Nanobody variants against a Nocardiopsaceae histidine kinase/HSP90-like ATPase domain

The starting nanobody sits across a strand and a helix of its target, a histidine kinase/HSP90-like ATPase domain-containing protein from Nocardiopsaceae, possibly one domain of it.

Target: MNESLTVPASAAMVPVVRHGVAALLAGFDRVDDAELIASELVTSAVRASTGAITVGVTDTGTVRIKVTDQRGHRPRRAGDFAVDEDAPDGLGLCSTLADAMGATCFRSGDYTTWAELSPGPALH

Starting nanobody: QVQLQESGGGLVQAGGSLRLSCAASGNLSSLFFQGWYRQAPGKEREFVAGIFSSGDIIYADSVKGRFTISRDNAKNTVYLQMNSLKPEDTAVYYCAVVPIKRSSDSGNGFYWGQGTQVTVSS

Modelled complex:
Amino acid sequence: MNESLTVPASAAMVPVVRHGVAALLAGFDRVDDAELIASELVTSAVRASTGAITVGVTDTGTVRIKVTDQRGHRPRRAGDFAVDEDAPDGLGLCSTLADAMGATCFRSGDYTTWAELSPGPALH
Amino acid sequence: QVQLQESGGGLVQAGGSLRLSCAASGNLSSLFFQGWYRQAPGKEREFVAGIFSSGDIIYADSVKGRFTISRDNAKNTVYLQMNSLKPEDTAVYYCAVVPIKRSSDSGNGFYWGQGTQVTVSS
């Protein structure tokens, strides 16, 4: 599964995105964690973005939630992108719940934050 | 492209009822969410109610128990039944549509209606 939705950078859209992520991941045993992560990522993006926000959800056995906004944090050196190593400091709930997370700024001014969740332990 | 046509607004006394309609037309194959927002003078646009393609429904706390959202899939039309209306419900009500995409297309992937005025007198 690989789906995305684009919404304006408005706090009024957070309930739509939060519930939409939960609906896309129906049956995922960590859907509650995914919902909280999506809410925090989108809320952060709403505060920072000057344009629309795109929320992507993929599931290939590991769930990834990706939020792209237009906050204008561009790479300082020549190159198409750079990792923002400070992102986990501002997204404490995401860093607590997610199995992995990161953020990337692009030369275009786009800024992508992502979090990954593996399903819970399997039982024999 | 998606076009939205809202109807059903008007003037009603407190305690009364109205039913809003939002008909969607155009390229509808990817509709994911249809819903209602409202904006009172001097306030930000706020969420009211919405329905997802799954059939899941969400309501703002301020309208739970008084408003009911429903959808006629054959007509691609979403209805908002508003009962027990209060003066605080006075606002312009906007229909919204958010499609789902498989690509990272740039630009606006959501649509607003023109708005329909709801006025609740005491």

Numbering runs sequentially along each chain, not by an antibody scheme. CDR3 follows the target's N-terminal strand, with binder Lys101 pairing backbone to backbone with target Ser4. Binder Phe32 (CDR1) rests on target Gly20 and Leu24 in the helix, and binder Phe52 (CDR2) on target Val16 and His19. Every structure and outcome here is a computed prediction, with no measured affinity behind it. Each variant is made from the current lead, initially this design, and compared with it.

1. What does p.Phe110Met do in CDR3? Prediction: It greatly destabilizes the complex and is dropped. Phe110 lies against target Thr6, Val7 and Pro8, whereas the variant has no reliable placement. A flexible methionine may fit this patch poorly, though that is only an inference.

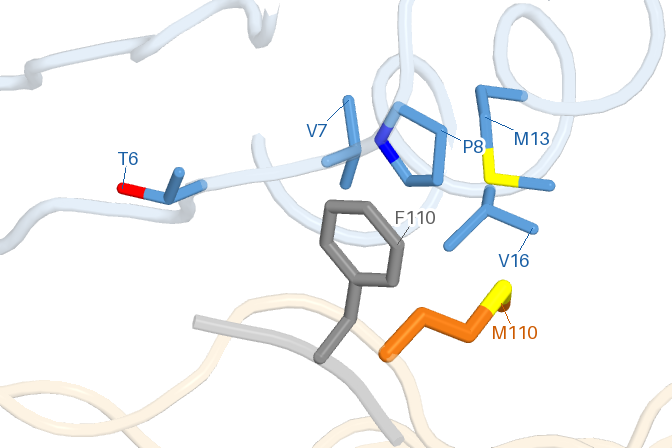
p.Phe110Met near target Thr6, Val7 and Pro8, with the old side chain gray, the new one orange and target residues blue. In every panel, a dashed line is a polar contact in that particular model; the discussion ignores those that don't recur across predictions.

2. What about p.Phe110Ser? Prediction: The complex is stabilized, and this variant becomes the current lead. Serine only grazes target Thr6 and Pro8 and loses Val7. The ring is evidently dispensable, but reduced contact does not explain the gain.

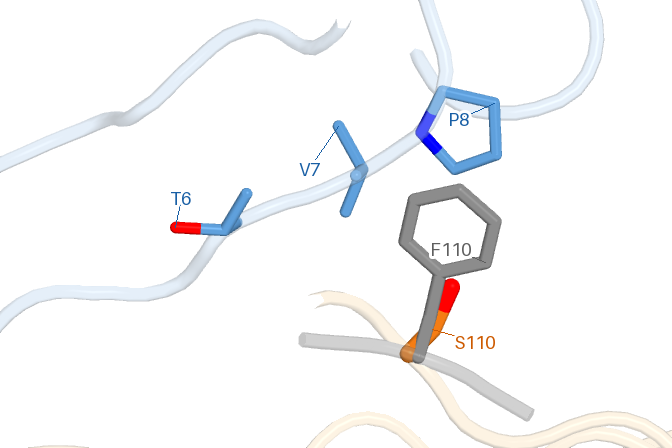
p.Phe110Ser beside target Thr6, Val7 and Pro8.

3. How does p.Gly109Pro fare next door? Prediction: Stability falls sharply, so glycine stays. Gly109 brushes target Thr6, while proline makes no lasting contact. Glycine permits backbone angles that proline forbids, and CDR3 may need that freedom.

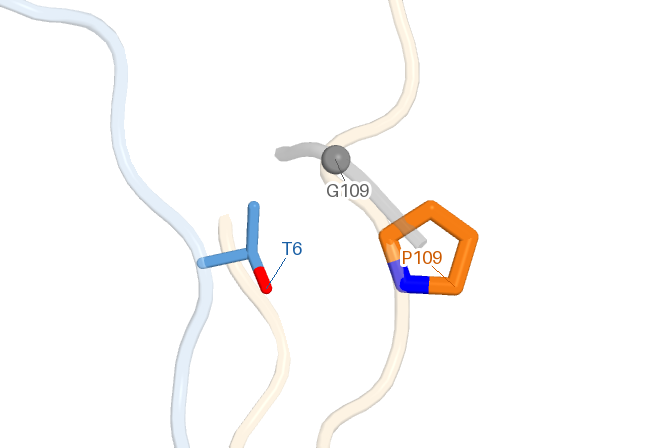
p.Gly109Pro beside target Thr6.

4. What follows from p.Ser103Thr/p.Gly109Asp in CDR3? Prediction: The pair destabilizes the complex and is set aside. Asp109 rests more fully on target Thr6, but Thr103 loses the backbone hydrogen bond from Ser103 to target Asn2. Weaker strand pairing could be the cost, although neither substitution is isolated.

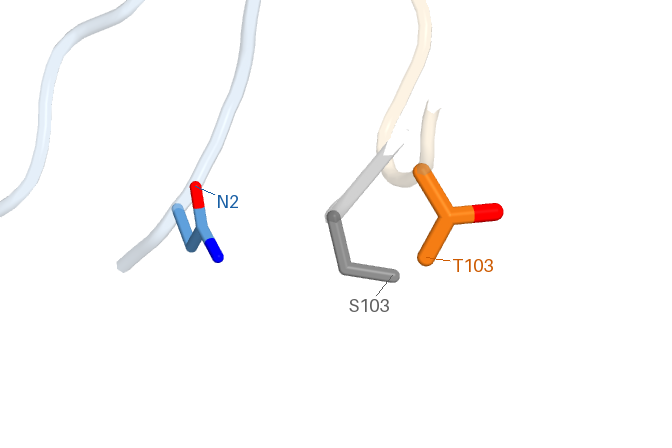
p.Ser103Thr beside target Asn2.

5. How does CDR3 respond to p.Ser103Gly/p.Asp105Phe/p.Ser106Ala/p.Ser110Leu? Prediction: The complex is strongly destabilized, and the current lead stands. No dependable binding arrangement emerges. In the lead, Ser103 pairs with target Asn2, Ser106 has no steady partner, and Asp105 forms a salt bridge to target Lys66 that phenylalanine cannot make. This variant alone cannot show which change matters.

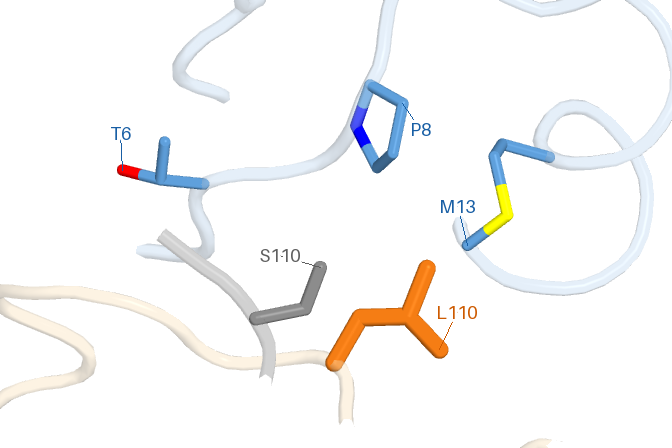
p.Ser110Leu near target Thr6, Pro8 and Met13.

6. And p.Ser110Leu by itself? Prediction: It stabilizes the complex and is carried forward. Leucine settles onto target Thr6 and Pro8, which serine only skims, plausibly burying more nonpolar surface. Binder Phe32 gains target Leu5 and His19, framework Tyr37 trades packing on target Ala12 for Pro8, and binder Ile58 leaves target Pro15. The previous loss therefore seems to involve the other three substitutions.

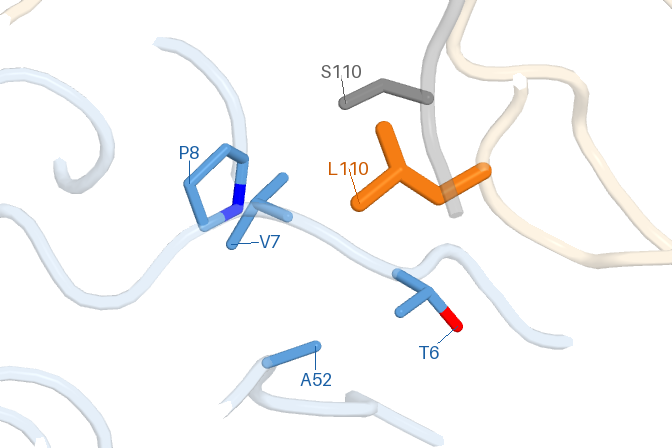
p.Ser110Leu beside target Thr6, Val7, Pro8 and Ala52.

7. What is the effect of p.Phe52Thr in CDR2? Prediction: The complex becomes less stable, so Phe52 remains. Its ring covers target Val16 and His19, whereas threonine scarcely reaches His19. New contacts from binder Phe32, Phe33 and Val98 apparently cannot replace that broad cover of the helix.

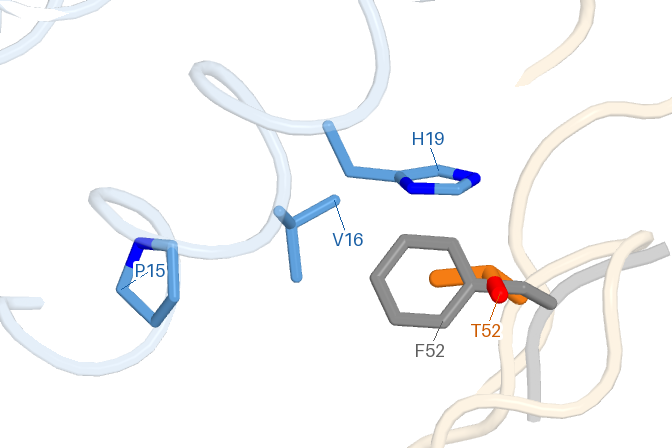
p.Phe52Thr beside target Pro15, Val16 and His19.

8. What happens across the three CDRs with p.Phe32Asn/p.Phe52Leu/p.Ser103His/p.Leu110Met? Prediction: They destabilize the complex severely, and none is kept. The variant's position on the target is uncertain. Two rings that cover the helix are removed, along with the serine against target Asn2 and the leucine on target Thr6 and Pro8. Any of these could contribute.

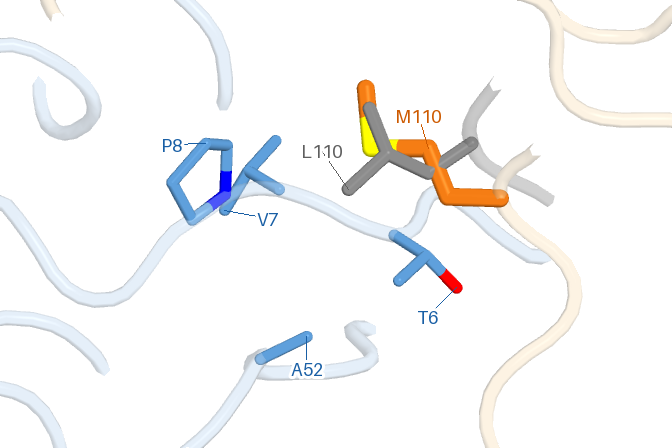
p.Leu110Met near target Thr6, Val7, Pro8 and Ala52.

9. Where does p.Leu110Pro lead? Prediction: It destabilizes the complex, and leucine is retained. Proline still sits on target Thr6 and Pro8, and binder Phe32 gains target Val16. However, binder Ile100 and Ser103 lose their packing on target Glu3 and Asn2, respectively, suggesting that a constrained backbone shifts the rest of CDR3.

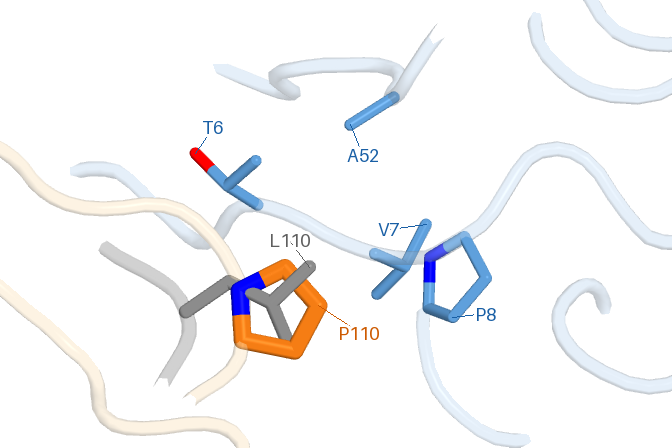
p.Leu110Pro beside target Thr6, Val7, Pro8 and Ala52.

10. What comes of p.Ile100Leu/p.Gly109Ala in CDR3? Prediction: Destabilization is large, leaving the current lead in place. Ile100 links target Glu3 and Leu5 on the strand with Leu24 on the helix, and the variant finds no convincing fit. Altered branching at 100 or reduced backbone freedom at 109 could be responsible.

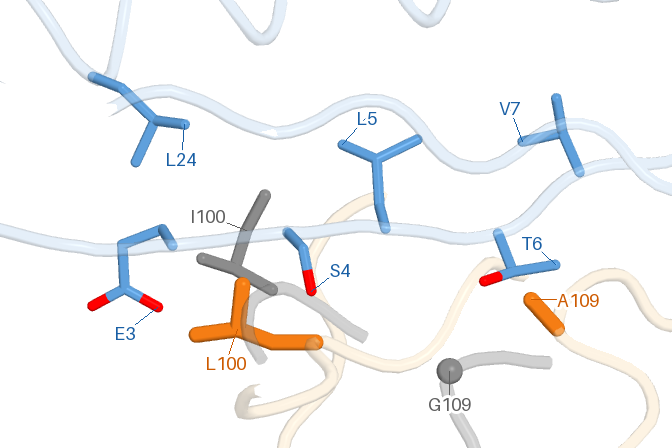
p.Ile100Leu/p.Gly109Ala near target Glu3 through Val7 and Leu24.

11. How do p.Phe32Leu/p.Phe52Trp affect CDR1 and CDR2? Prediction: The complex loses much of its stability, and both phenylalanines stay. Phe32 lies on target Leu5, His19 and Gly20, and Phe52 on target Val16 and His19. The variant cannot be placed with confidence. Both replacements are hydrophobic, so shape may matter at one or both sites.

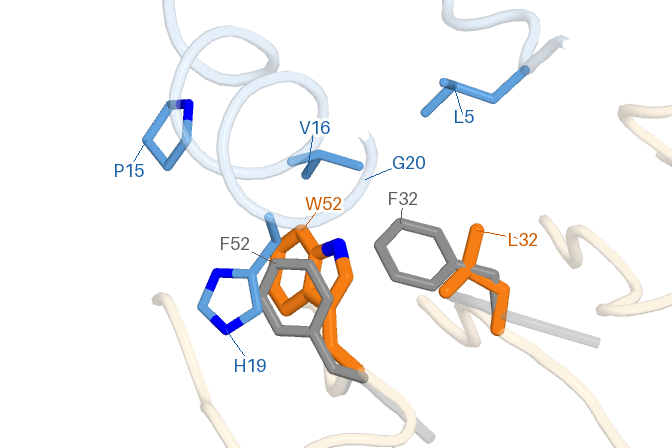
p.Phe32Leu/p.Phe52Trp laid onto the earlier design's pose, near target Leu5, Val16, His19 and Gly20.

12. What do p.Ile57Thr/p.Pro99Phe bring to CDR2 and CDR3? Prediction: Together they stabilize the complex, giving a new current lead. Position 57 has no steady target contact either way, and Phe99 adds only a glancing touch of target Thr6 to those with Ser4 and Leu5. Binder Phe32 gains target Val16, and binder Phe33 gains target Met13, so the benefit may come indirectly from loop positioning.

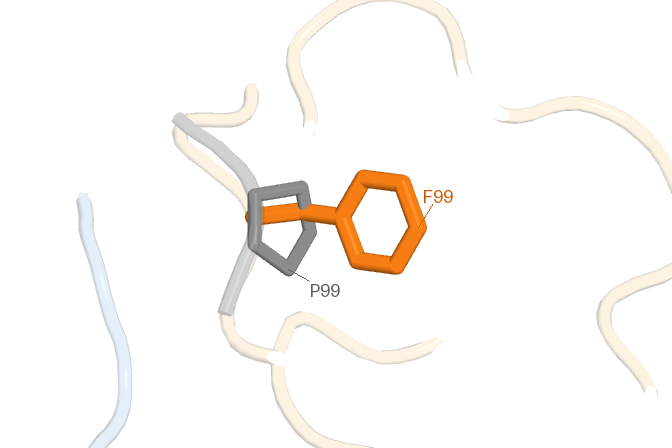
p.Pro99Phe, with no target residue close enough to be drawn.

13. Does p.Arg102Lys in CDR3 matter? Prediction: Stability is essentially unchanged, and the current lead keeps arginine. Both long, positively charged side chains lie against target Glu3, which probably makes them interchangeable here.

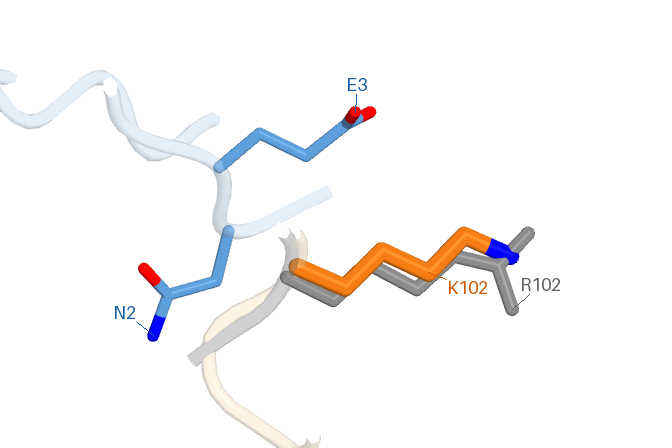
p.Arg102Lys beside target Asn2 and Glu3.

14. What results from p.Phe32Met/p.Phe99Tyr? Prediction: The complex is destabilized, and neither is adopted. Met32 retains the contacts with target Leu5, Val16, His19 and Gly20, but Tyr99 no longer brushes target Thr6, and binder Ser103 loses one hydrogen bond to target Asn2. These small losses, or methionine's flexibility, may account for it.

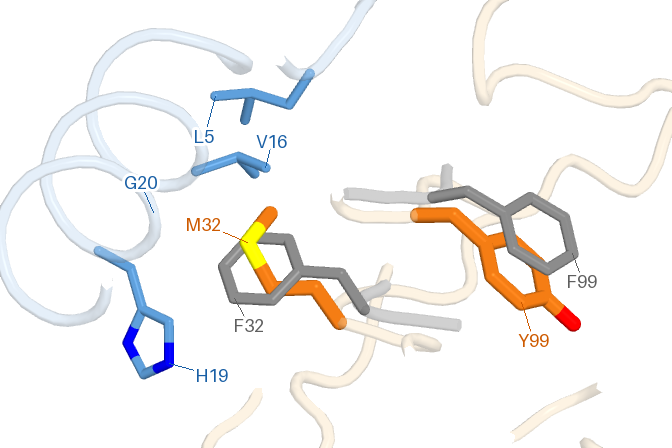
p.Phe32Met/p.Phe99Tyr near target Leu5, Val16, His19 and Gly20.

15. What about p.Asp56Tyr/p.Ile58Val/p.Arg102Tyr/p.Gly109His in CDR2 and CDR3? Prediction: They destabilize the complex heavily and are discarded. No trustworthy placement remains. In the current lead, Asp56, Ile58 and Gly109 touch the target only lightly, while Arg102 lies on target Glu3. Three new rings might crowd the interface, but the cause is unresolved.

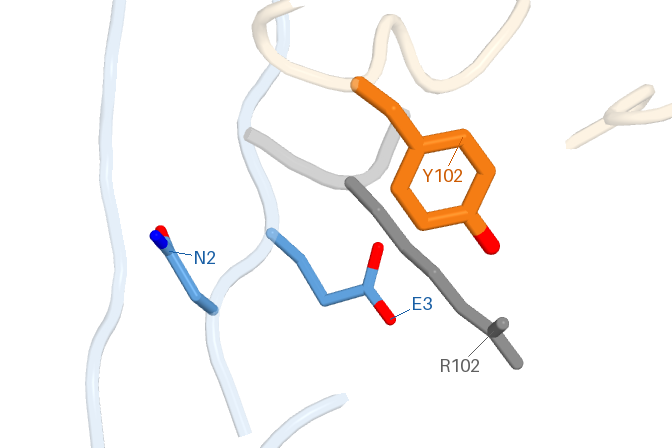
p.Arg102Tyr near target Asn2 and Glu3.

16. How do p.Ser54Asp/p.Val98Ile/p.Lys101Leu/p.Ser103Ala fare in the same two loops? Prediction: The set stabilizes the complex and becomes the current lead. Asp54 hydrogen-bonds to target His19, where serine has no steady contact, and Ile98 keeps valine's hold on target Leu5 and Val7. Leu101 and Ala103 preserve backbone pairing with target Ser4 and Asn2, though serine's extra hydrogen bond goes. Binder Asp56 now rests on target His19, and binder Asn108 gains packing and a backbone hydrogen bond with target Thr6. These additions seem to outweigh the loss of the contacts gained in variant 12, but no single substitution can be credited.

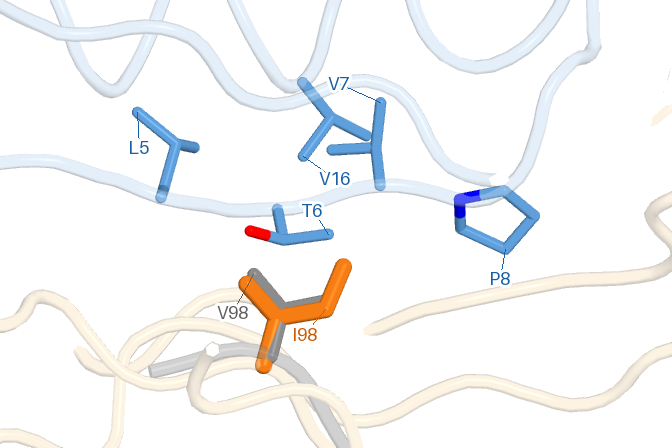
p.Val98Ile beside target Leu5, Val7 and Val16.

The best design overall is variant 16, predicted to form a far more stable complex than the start, with a confidently modelled interface. It carries p.Ser54Asp/p.Ile57Thr/p.Val98Ile/p.Pro99Phe/p.Lys101Leu/p.Ser103Ala/p.Phe110Leu.

Final nanobody: QVQLQESGGGLVQAGGSLRLSCAASGNLSSLFFQGWYRQAPGKEREFVAGIFSDGDTIYADSVKGRFTISRDNAKNTVYLQMNSLKPEDTAVYYCAVIFILRASDSGNGLYWGQGTQVTVSS

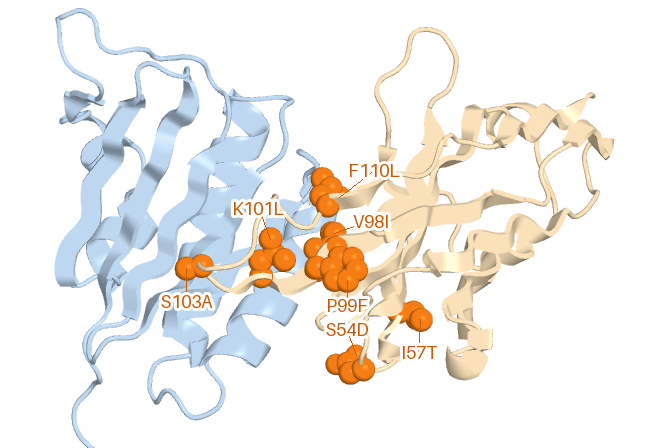
The whole final complex, with the target pale blue, the binder pale orange and side chains that differ from the start as orange spheres.

What does this target want from a binder? Along its strand, the predictions favor CDR3 backbone pairing from binder positions 101 and 103, where leucine and alanine suffice. They favor branched hydrophobic side chains at 98 and 100, on target Leu5, Val7 and Leu24, and leucine at 110, on target Thr6 and Pro8. Arginine or lysine at 102 suits target Glu3.

On the helix, they favor binder phenylalanines at 32, 33 and 52, covering target Val16, His19 and Gly20, with Asp54 as a plausible polar partner for target His19. Framework Tyr37, Phe47 and Trp112 complete the face around target Pro8, Ala12 and Met13.

The predictions argue against methionine or proline at binder position 110, threonine at 52 and proline at 109. Every variant replacing Phe32 or Gly109 also fares worse, mostly alongside other substitutions, so keeping both is the cautious choice.